# Mutating an antibody Fv against a PIN family toxin

The target, a PIN family toxin from a Thermoactinomycetaceae toxin-antitoxin system: MYLSAVVFSPSIKEMIHFILKKPEMTVILTDYILEEVERNMETKWPHKMEKWRDLRMLLFDSEHEYADIDDLKRMDLSSAPIIRDPKDQPVVYFGLLTQPDILITGDKDFQDDHIKEALPVMKPAEFRIKYMG

The starting Fv, each chain numbered sequentially: VH: DVQLQESGPSLVKPSQTLSLTCSVTGDSISSNSWSWIRKFPGNRLEYMGYVNYEGGAKYNPSLKSRISITRDTSKNQYYLDLNSVTTEDTATYYCANYKLDYWGQGTLVTVSA VL: DIVLTQSPATLSVTPGNSVSLSCRASQSVGNSLHWYQQKSHESPRLLIKYAKLLESGIPSRFSGSGSGTDFTLSINSVETEDFGMYFCQQQRHRPITFGGGTKLEIK

Co-folded model of the target and the binder:
Amino acid sequence: MYLSAVVFSPSIKEMIHFILKKPEMTVILTDYILEEVERNMETKWPHKMEKWRDLRMLLFDSEHEYADIDDLKRMDLSSAPIIRDPKDQPVVYFGLLTQPDILITGDKDFQDDHIKEALPVMKPAEFRIKYMG
Amino acid sequence: DVQLQESGPSLVKPSQTLSLTCSVTGDSISSNSWSWIRKFPGNRLEYMGYVNYEGGAKYNPSLKSRISITRDTSKNQYYLDLNSVTTEDTATYYCANYKLDYWGQGTLVTVSA
Amino acid sequence: DIVLTQSPATLSVTPGNSVSLSCRASQSVGNSLHWYQQKSHESPRLLIKYAKLLESGIPSRFSGSGSGTDFTLSINSVETEDFGMYFCQQQRHRPITFGGGTKLEIK
């Protein structure tokens, strides 16, 4: 079984280790998501920046699918669902672009029905129960 | 714009190490991840591996025991070493960025006794 | 490893006619399928990302379609500069793999 995942959450180190050890699982990365997570961490939790940088290194050490924010410029996004926090809107677009099997996030705005209808949103806790046992 | 250029020997003897250099201009090597790809006679392409932003490397499992990809940020270069080559390693070798949208021109390496 | 099978191996065409090149994946790659052109003595050139997204500077006569396991590159009204090799490439599953190529040649 092959599984592709977009990860938009800063506190998932053990989950990332699990995903990266499974050859049938692939993480999808984009500069925008990594930069947005990093910017929020610097602002809200500066004491956790060392742990974030460790996680970022782990992700880039993996062989991963990479998507570029510039790819969004060539998409028709007029029918895309609108998320409450505008800084998260590119994450919605990126999910539509890459069509992952799972979009892992703890952000409550992604739990809105109109978002979950368009994207395969899963909370980190749900992923742990379903895949990590 | 980013430009990549491969350099190294065009002939290598079996059992030796194939060593190539990729010189990068127009971008800092430390701000990106960089790949090696080869094209065999008959046009089959094989992704060999990459070196990341932090200097770590990841390799195609088919090559894991024989391949090393490293970099030198002061020279803005990264390198391919392929050990214990055979005639089956004869190919055109390309350097490229991780996204595979910038490629070098390629260098043919022949492995022959 | 995901095998990408391209067909036909060679396609002969008179300039001005339209063609379609096929890429079939051994397992679903979703939409994570990209197309490259390689002319004689040149490096590969990215044409299309994510099955359908035309790269900047690529003529609009190129288009892509498909998802899952079946993908098509179409060239409307082939021009003489279009002759060369065409490769598909997937990045959804590790390791990334390329198709065996289709040679587009003048009839």
């Amino acid at each position: 079984m092959y599984l592709s995942a977009v990860v938009f959450s800063p506190s998932i180190k053990e989950m990332i280790h699990f995903i990266l050890k499974k050859p049938e699982m692939t993480v999808i990365l984009t500069d925008y998501i990594l930069e947005e997570v990093e910017r929020n961490m610097e602002t809200k939790w500066p004491h956790k920046m060392e742990k974030w940088r460790d996680l970022r290194m782990l992700l880039f050490d993996s062989e991963h699918e990479y998507a570029d924010i510039d790819d969004l410029k060539r998409m028709d996004l007029s029918s895309a669902p609108i998320i409450r926090d505008p800084k998260d809107q590119p994450v919605v677009y990126f999910g539509l672009l890459t069509q992952p099997d799972i979009l892992i996030t703890g952000d409550k705005d992604f739990q809105d029905d109109h978002i979950k209808e368009a994207l395969p949103v899963m909370k980190p806790a749900e992923f742990r129960i379903k895949y990590m046992g | 714009d980013v430009q990549l250029q491969e350099s190294g020997p065009s002939l290598v003897k079996p059992s030796q190490t194939l060593s190539l250099t990729c010189s990068v201009t127009g971008d800092s090597i430390s701000s990106n991840s960089w790949s090696w790809i080869r094209k065999f006679p008959g046009n089959r392409l094989e992704y060999m591996g990459y070196v990341n932003y932090e200097g770590g490397a990841k390799y195609n499992p088919s090559l894991k025991s024989r391949i090393s990809i490293t970099r030198d940020t002061s020279k803005n270069q990264y390198y391919l070493d392929l050990n214990s080559v055979t005639t089956e390693d004869t190919a055109t070798y390309y350097c490229a960025n991780y996204k595979l949208d910038y490629w070098g021109q390629g260098t043919l390496v022949t492995v022959s006794a | 490893d995901i095998v990408l099978t391209q067909s036909p191996a060679t396609l002969s065409v008179t300039p001005g006619n339209s063609v379609s090149l096929s890429c079939r994946a051994s397992q679903s790659v979703g939409n994570s399928l990209h197309w490259y052109q390689q002319k004689s003595h040149e490096s590969p050139r990215l044409l299309i990302k994510y099955a359908k997204l035309l790269e900047s500077g690529i003529p609009s006569r190129f288009s892509g379609s498909g998802s899952g396991t079946d993908f098509t590159l179409s060239i409307n009204s082939v021009e003489t500069e279009d002759f060369g090799m065409y490769f598909c490439q997937q990045q959804r599953h590790r390791p990334i793999t390329f198709g065996g190529g289709t040679k587009l040649e003048i009839k």

All structures here are computed rather than measured, so every effect on binding is a prediction.

Round 1. With light H93R/R94K, the Fv is predicted to bind better than the starting design. Arg93 lies against target Tyr2, as histidine did. Lys94 still touches target Glu63 and hydrogen-bonds to the Met25 backbone, but gives up arginine's bond to the Lys22 backbone. These CDR-L3 contacts do not explain the gain. The pair becomes the baseline.

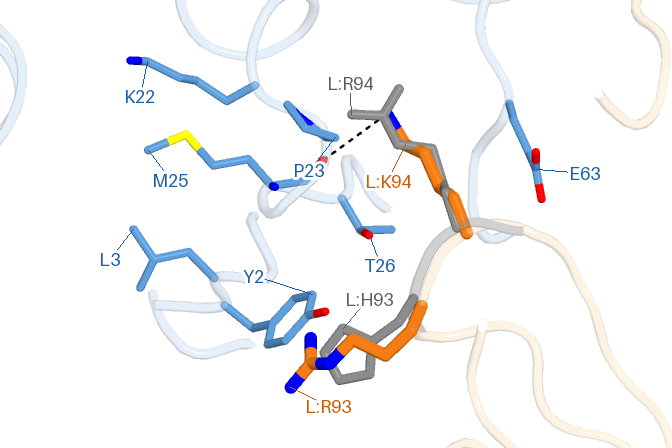
Light H93R/R94K near target Tyr2, Lys22, Met25 and Glu63, with old side chains gray, new ones orange and target residues blue. Each close-up shows one of several predicted models, with close polar atoms joined by dashes; the discussion ignores those that don't recur across predictions.

Round 2. Heavy A57Y with light K49R/L53E/Q91N is predicted to bind far worse. The complex cannot be modelled reliably, so the new contacts are unknown. In the baseline, light Lys49 pairs with target Asp71, light Leu53 touches target Met75, and light Gln91 reaches target Glu65 and Tyr66. A glutamate beside this partly greasy, partly acidic patch may be unwelcome. The baseline stays.

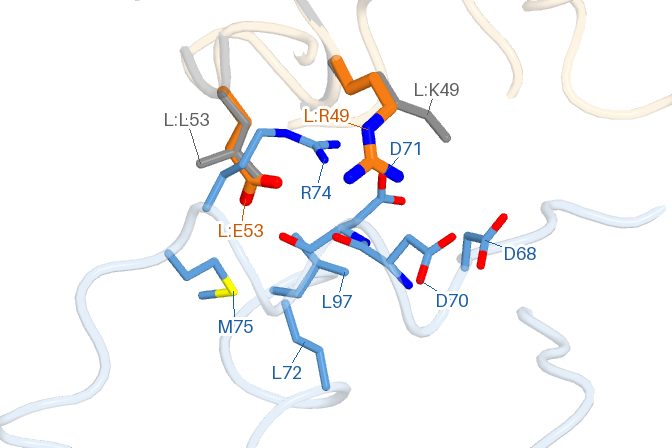
Light K49R/L53E, laid onto the baseline pose, near target Asp71, Arg74 and Met75.

Round 3. On introducing heavy Y98W and light E55R/I96Y, the modelled interface deteriorates sharply. Heavy Trp98 still covers target His64 and Tyr66 but, lacking tyrosine's hydroxyl, loses the bond to the His64 backbone. Light Tyr96 bonds there instead, abandoning the target Glu63 backbone. Light Arg55 forfeits a salt bridge to target Arg74, and light Lys94 releases target Met25. All three mutations are dropped.

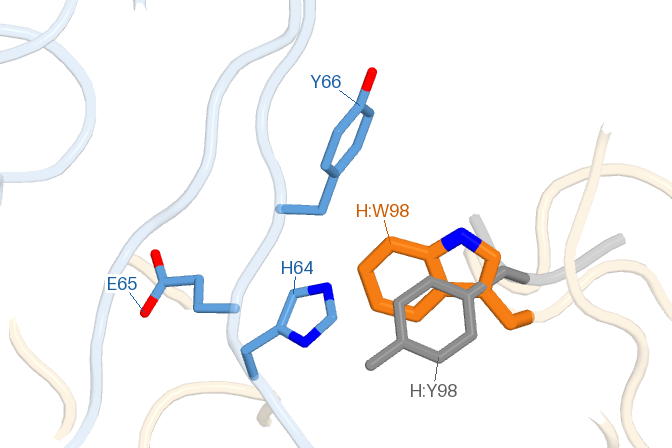
Heavy Y98W beside target His64, Glu65 and Tyr66.

Round 4. Heavy S33L/N52Q plus light Q91R improves the modelled interface. In CDR-H2, the longer Gln52 reaches the backbone of target Asp61, which asparagine only grazed, and heavy Tyr53 gains a backbone bond to the same residue. Heavy Leu33 brushes this region. Light Arg91 loses a bond to the target Tyr66 backbone but stays against Glu65. A firmer hold on Asp61 may contribute, and all three enter the baseline.

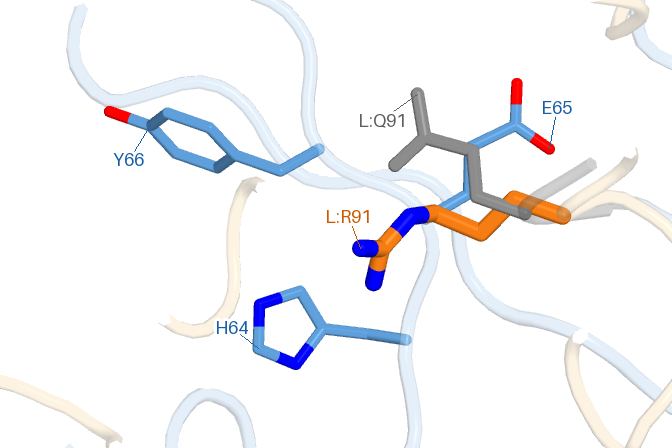
Light Q91R beside target His64, Glu65 and Tyr66.

Round 5. Light R91S/R93K is predicted to bind about as well as the baseline. Ser91 hydrogen-bonds to target Glu65, and Lys93 keeps the contact with target Tyr2. Meanwhile, heavy Tyr50 trades its backbone partners, target Asp61 through Glu63, for Phe60. A positive charge at light 91 therefore seems dispensable. Neither mutation is kept.

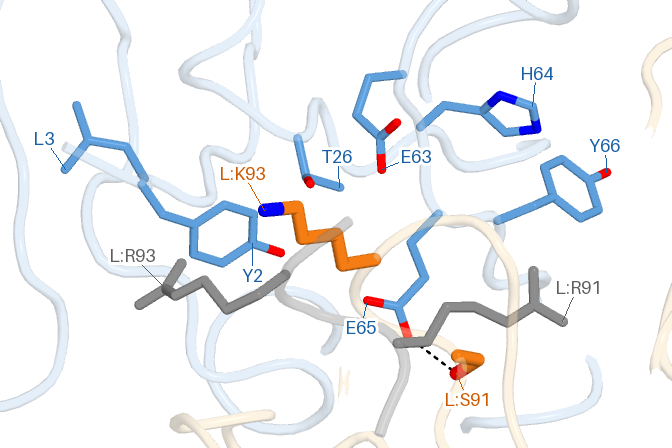
Light R91S/R93K near target Tyr2 and Glu65.

Round 6. Combining heavy Y98S with light N31L/L54Y/R91T gives an Fv predicted to bind much worse. The small serine in CDR-H3 no longer reaches target His64. Light Leu31 touches target Gln99 but cannot reproduce asparagine's bond to the Leu97 backbone, and light Thr91 scarcely meets target Glu65. Light Tyr54 preserves the main-chain bond to target Arg74. Losing the His64 contact is a plausible cost, and the baseline stands.

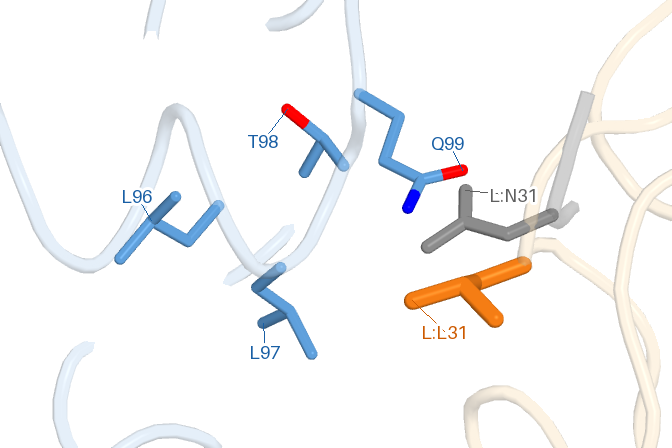
Light N31L beside target Leu97, Thr98 and Gln99.

Round 7. For heavy Y50N/E54W with light R91Y/R93V, the modelled interface deteriorates markedly. Heavy Tyr50 bonded to the backbone of target Asp61, Ser62 and Glu63, whereas the shorter asparagine only skims Glu63. The other new side chains retain their target neighbours, Met57, Glu65 and Tyr2 respectively, but light Lys94 loses its bond to target Met25. These lost backbone bonds may account for the decline. The set is discarded.

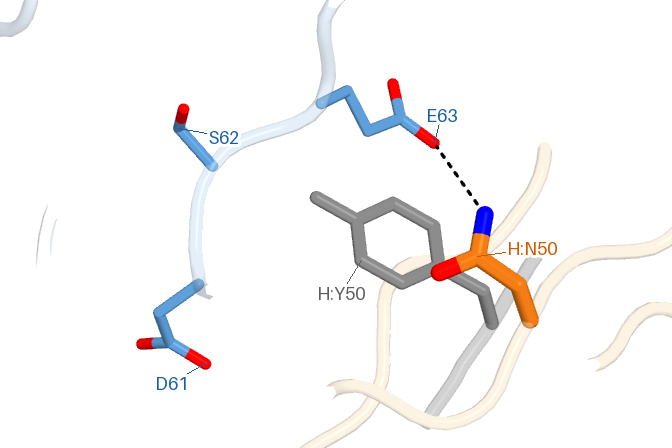
Heavy Y50N beside target Asp61, Ser62 and Glu63.

Round 8. Heavy Y50H/Q52N together with light S32N/K49F leaves the modelled interface about as good as before. Heavy His50 bonds to the target Phe60 backbone, and heavy Asn52 rests against Phe60, leaving Asp61. Light Asn32 preserves serine's bond to target Glu65. Light Phe49 loses the salt bridges to target Asp68 and Asp71, but heavy Lys99 picks up Asp71, perhaps compensating. The baseline is retained.

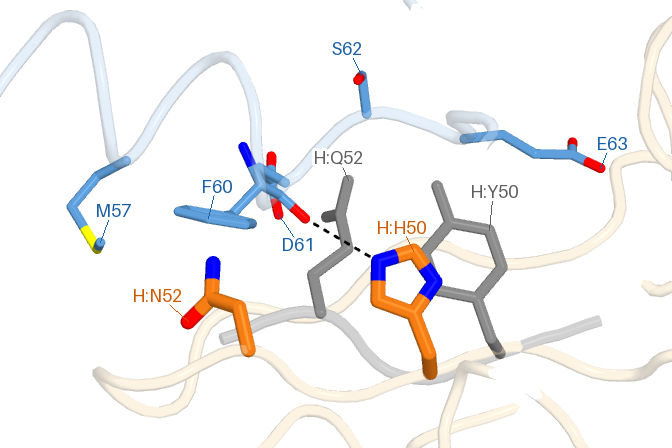
Heavy Y50H/Q52N near target Phe60, Asp61 and Glu63.

Round 9. The pair heavy Y98I and light Y50K is predicted to bind far worse. No dependable model of the complex emerges. In the baseline, heavy Tyr98 holds target His64, while light Tyr50 bonds to target Glu65 and lies against Leu97 and Thr98. Neither replacement offers a ring with a hydroxyl, although their effects cannot be separated. Both tyrosines stay.

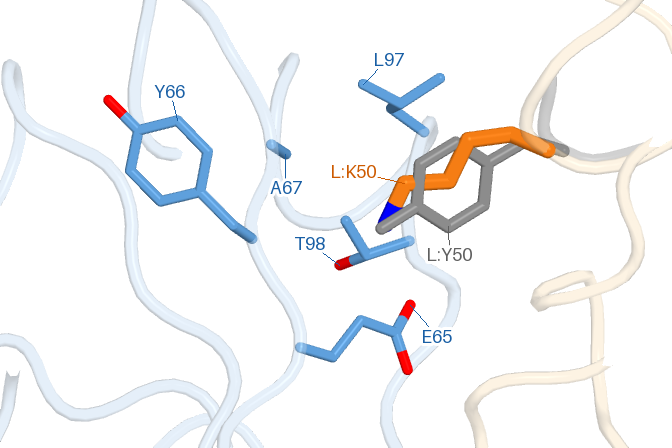
Light Y50K, laid onto the baseline pose, near target Glu65, Leu97 and Thr98.

Round 10. Heavy Y50R/Y98H and light N31H/L53Y make the modelled interface deteriorate severely. Yet heavy Arg50 forms a salt bridge with target Glu63, heavy His98 hydrogen-bonds to target His64, and light His31 bonds to target Gln99. Each replaces a bond to the target backbone, and light Tyr53 leaves target Asp71 and Arg74 for Leu97. The contacts give no clear cause, a reminder that new polar pairs guarantee little. Nothing is carried forward.

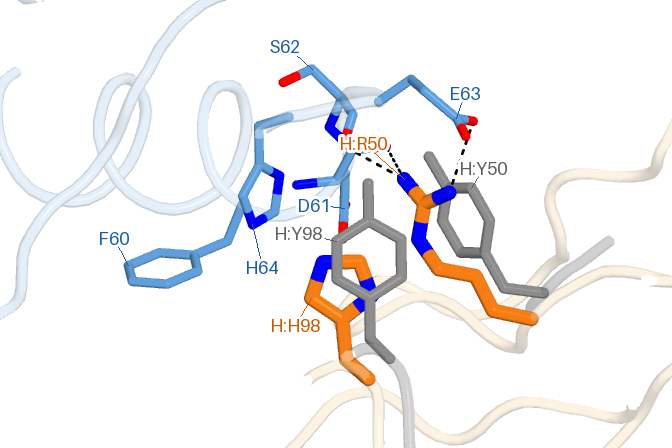
Heavy Y50R/Y98H near target Asp61, Ser62, Glu63 and His64.

Round 11. An Fv carrying heavy K99S and light L53M/E55Y is predicted to bind substantially worse. Heavy Ser99 makes only a hydrogen bond to target Asp68, where lysine formed a salt bridge and also leaned on Tyr66. Light Met53 swaps target Met75 for Leu97, and light Tyr55 gives up the salt bridge to target Arg74. Lysine's length and charge may both matter on this acidic loop. The baseline is unchanged.

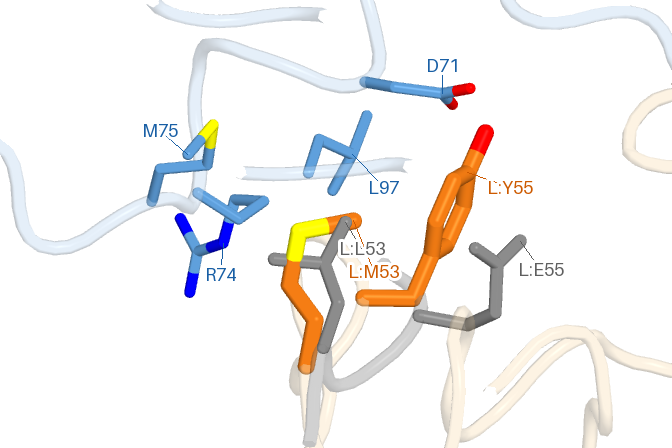
Light L53M/E55Y near target Asp71, Arg74, Met75 and Leu97.

Round 12. Heavy Y53R with light L53W/R93V is predicted to bind much like the baseline. Heavy Arg53 keeps target Phe60 and the main-chain bond to Asp61, though it loses Met57. Light Trp53 spreads over target Arg74, Met75 and Leu97, and light Val93 still meets target Tyr2. These positions appear to accept quite different side chains, but the mutations are not adopted.

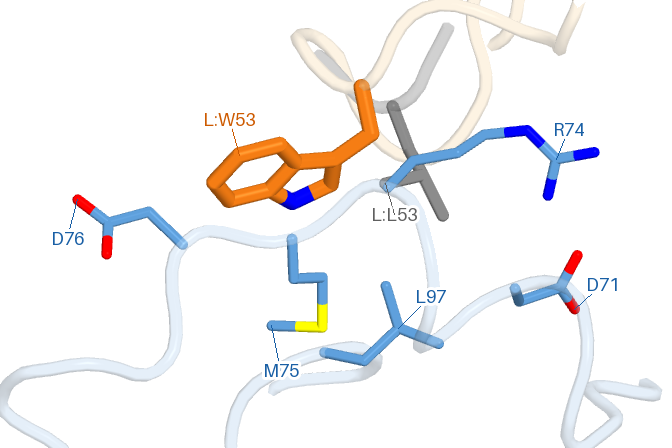
Light L53W near target Arg74, Met75 and Leu97.

Round 13. With heavy Y53I and light N31P/A51S/E55Q, the modelled interface improves. Heavy Ile53 keeps the hydrophobic contacts with target Met57 and Phe60. Light Pro31 loses the bond to target Leu97 but nestles against Thr98 and Gln99, while light Ser51 makes no lasting contact. Light Gln55 sacrifices the salt bridge to target Arg74 but removes a negative charge near Asp71. Heavy Glu54 and light Tyr50 gain bonds to target Asp61 and Tyr66, respectively. Credit cannot be divided, and all four join the baseline.

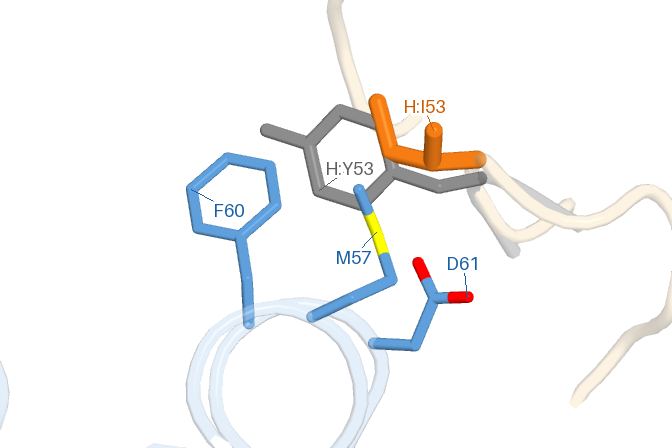
Heavy Y53I beside target Met57, Phe60 and Asp61.

Round 14. Light L53V/L54M/R92K/K94G is predicted to bind considerably worse. Val53 retains only target Asp71, losing Arg74, Met75 and Leu97, while Met54 keeps its main-chain bond. Lys92 preserves the salt bridge to target Glu65 but lacks arginine's branched guanidinium and its bonds to the Thr98 and Gln99 backbone. Gly94 loses the bond to target Met25. Charge alone seems insufficient to hold this region, and the baseline remains.

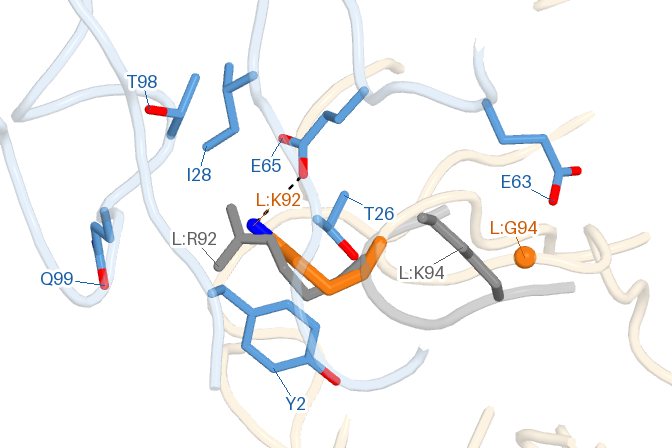
Light R92K/K94G near target Thr26, Glu63, Glu65, Thr98 and Gln99.

Round 15. Light Y50D/R91G/K94V yields a design predicted to bind far worse. Its position on the toxin is too uncertain to read contacts from. Aspartate would put a negative charge beside target Glu65, where tyrosine donated a hydrogen bond. Glycine removes another Glu65 contact, and valine cannot make lysine's bond to target Met25. These mutations are set aside.

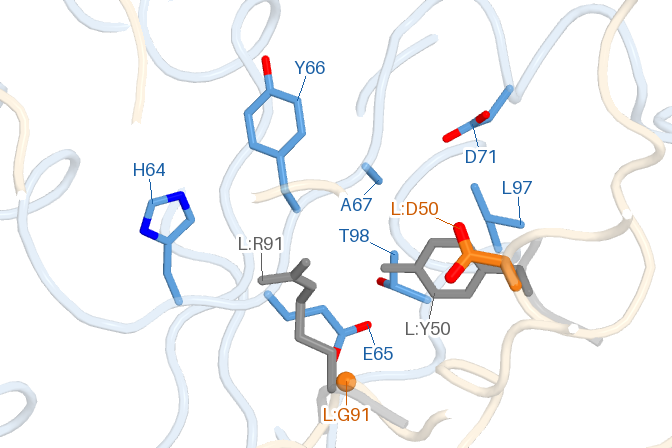
Light Y50D/R91G, laid onto the baseline pose, near target Glu65, Tyr66 and Leu97.

The best design comes from round 13 and carries heavy S33L/N52Q/Y53I and light N31P/A51S/E55Q/Q91R/H93R/R94K. It is predicted to bind far better than the start, with a confidently modelled interface.

Its sequence: VH: DVQLQESGPSLVKPSQTLSLTCSVTGDSISSNLWSWIRKFPGNRLEYMGYVQIEGGAKYNPSLKSRISITRDTSKNQYYLDLNSVTTEDTATYYCANYKLDYWGQGTLVTVSA VL: DIVLTQSPATLSVTPGNSVSLSCRASQSVGPSLHWYQQKSHESPRLLIKYSKLLQSGIPSRFSGSGSGTDFTLSINSVETEDFGMYFCQQRRRKPITFGGGTKLEIK

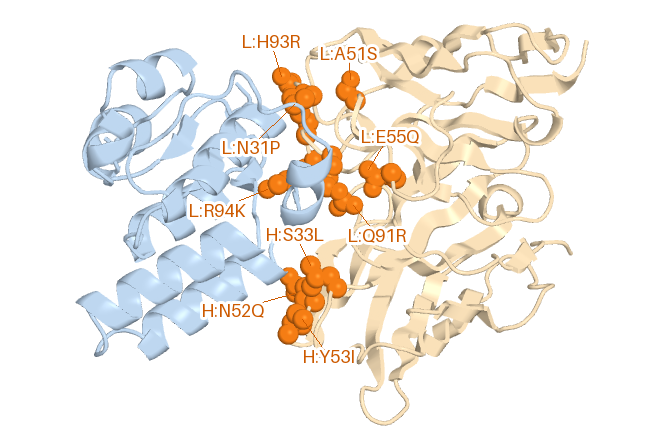
The final complex, with the target pale blue, the Fv pale orange and side chains that differ from the start as orange spheres.

The predictions favor a binder that follows the target's acidic stretch from Asp61 to Asp71 and bonds to its exposed backbone. Tyrosines carry the centre: heavy 50 along target Asp61 to Glu63, heavy 98 at target His64, and light 50 at target Glu65 and Tyr66. Long, basic side chains support them, with heavy Lys99 at target Asp68, light Arg92 linking target Glu65 to Thr98 and Gln99, and light Lys94 reaching the target Met25 backbone.

At the flanks, the models favor hydrophobic side chains at heavy 33 and 53 against target Phe60, and at least leucine's bulk at light 53 against target Met75 and Leu97. Heavy Gln52, light Pro31 and a neutral light Gln55 fit the best combination, while light 93 tolerates variety.

The predictions argue against replacing heavy Tyr98 or light Tyr50, shortening the basic side chains at heavy 99 and light 92 and 94, or adding acids near target Glu65 and Asp71. Every round changes several residues together, so these preferences remain inferences.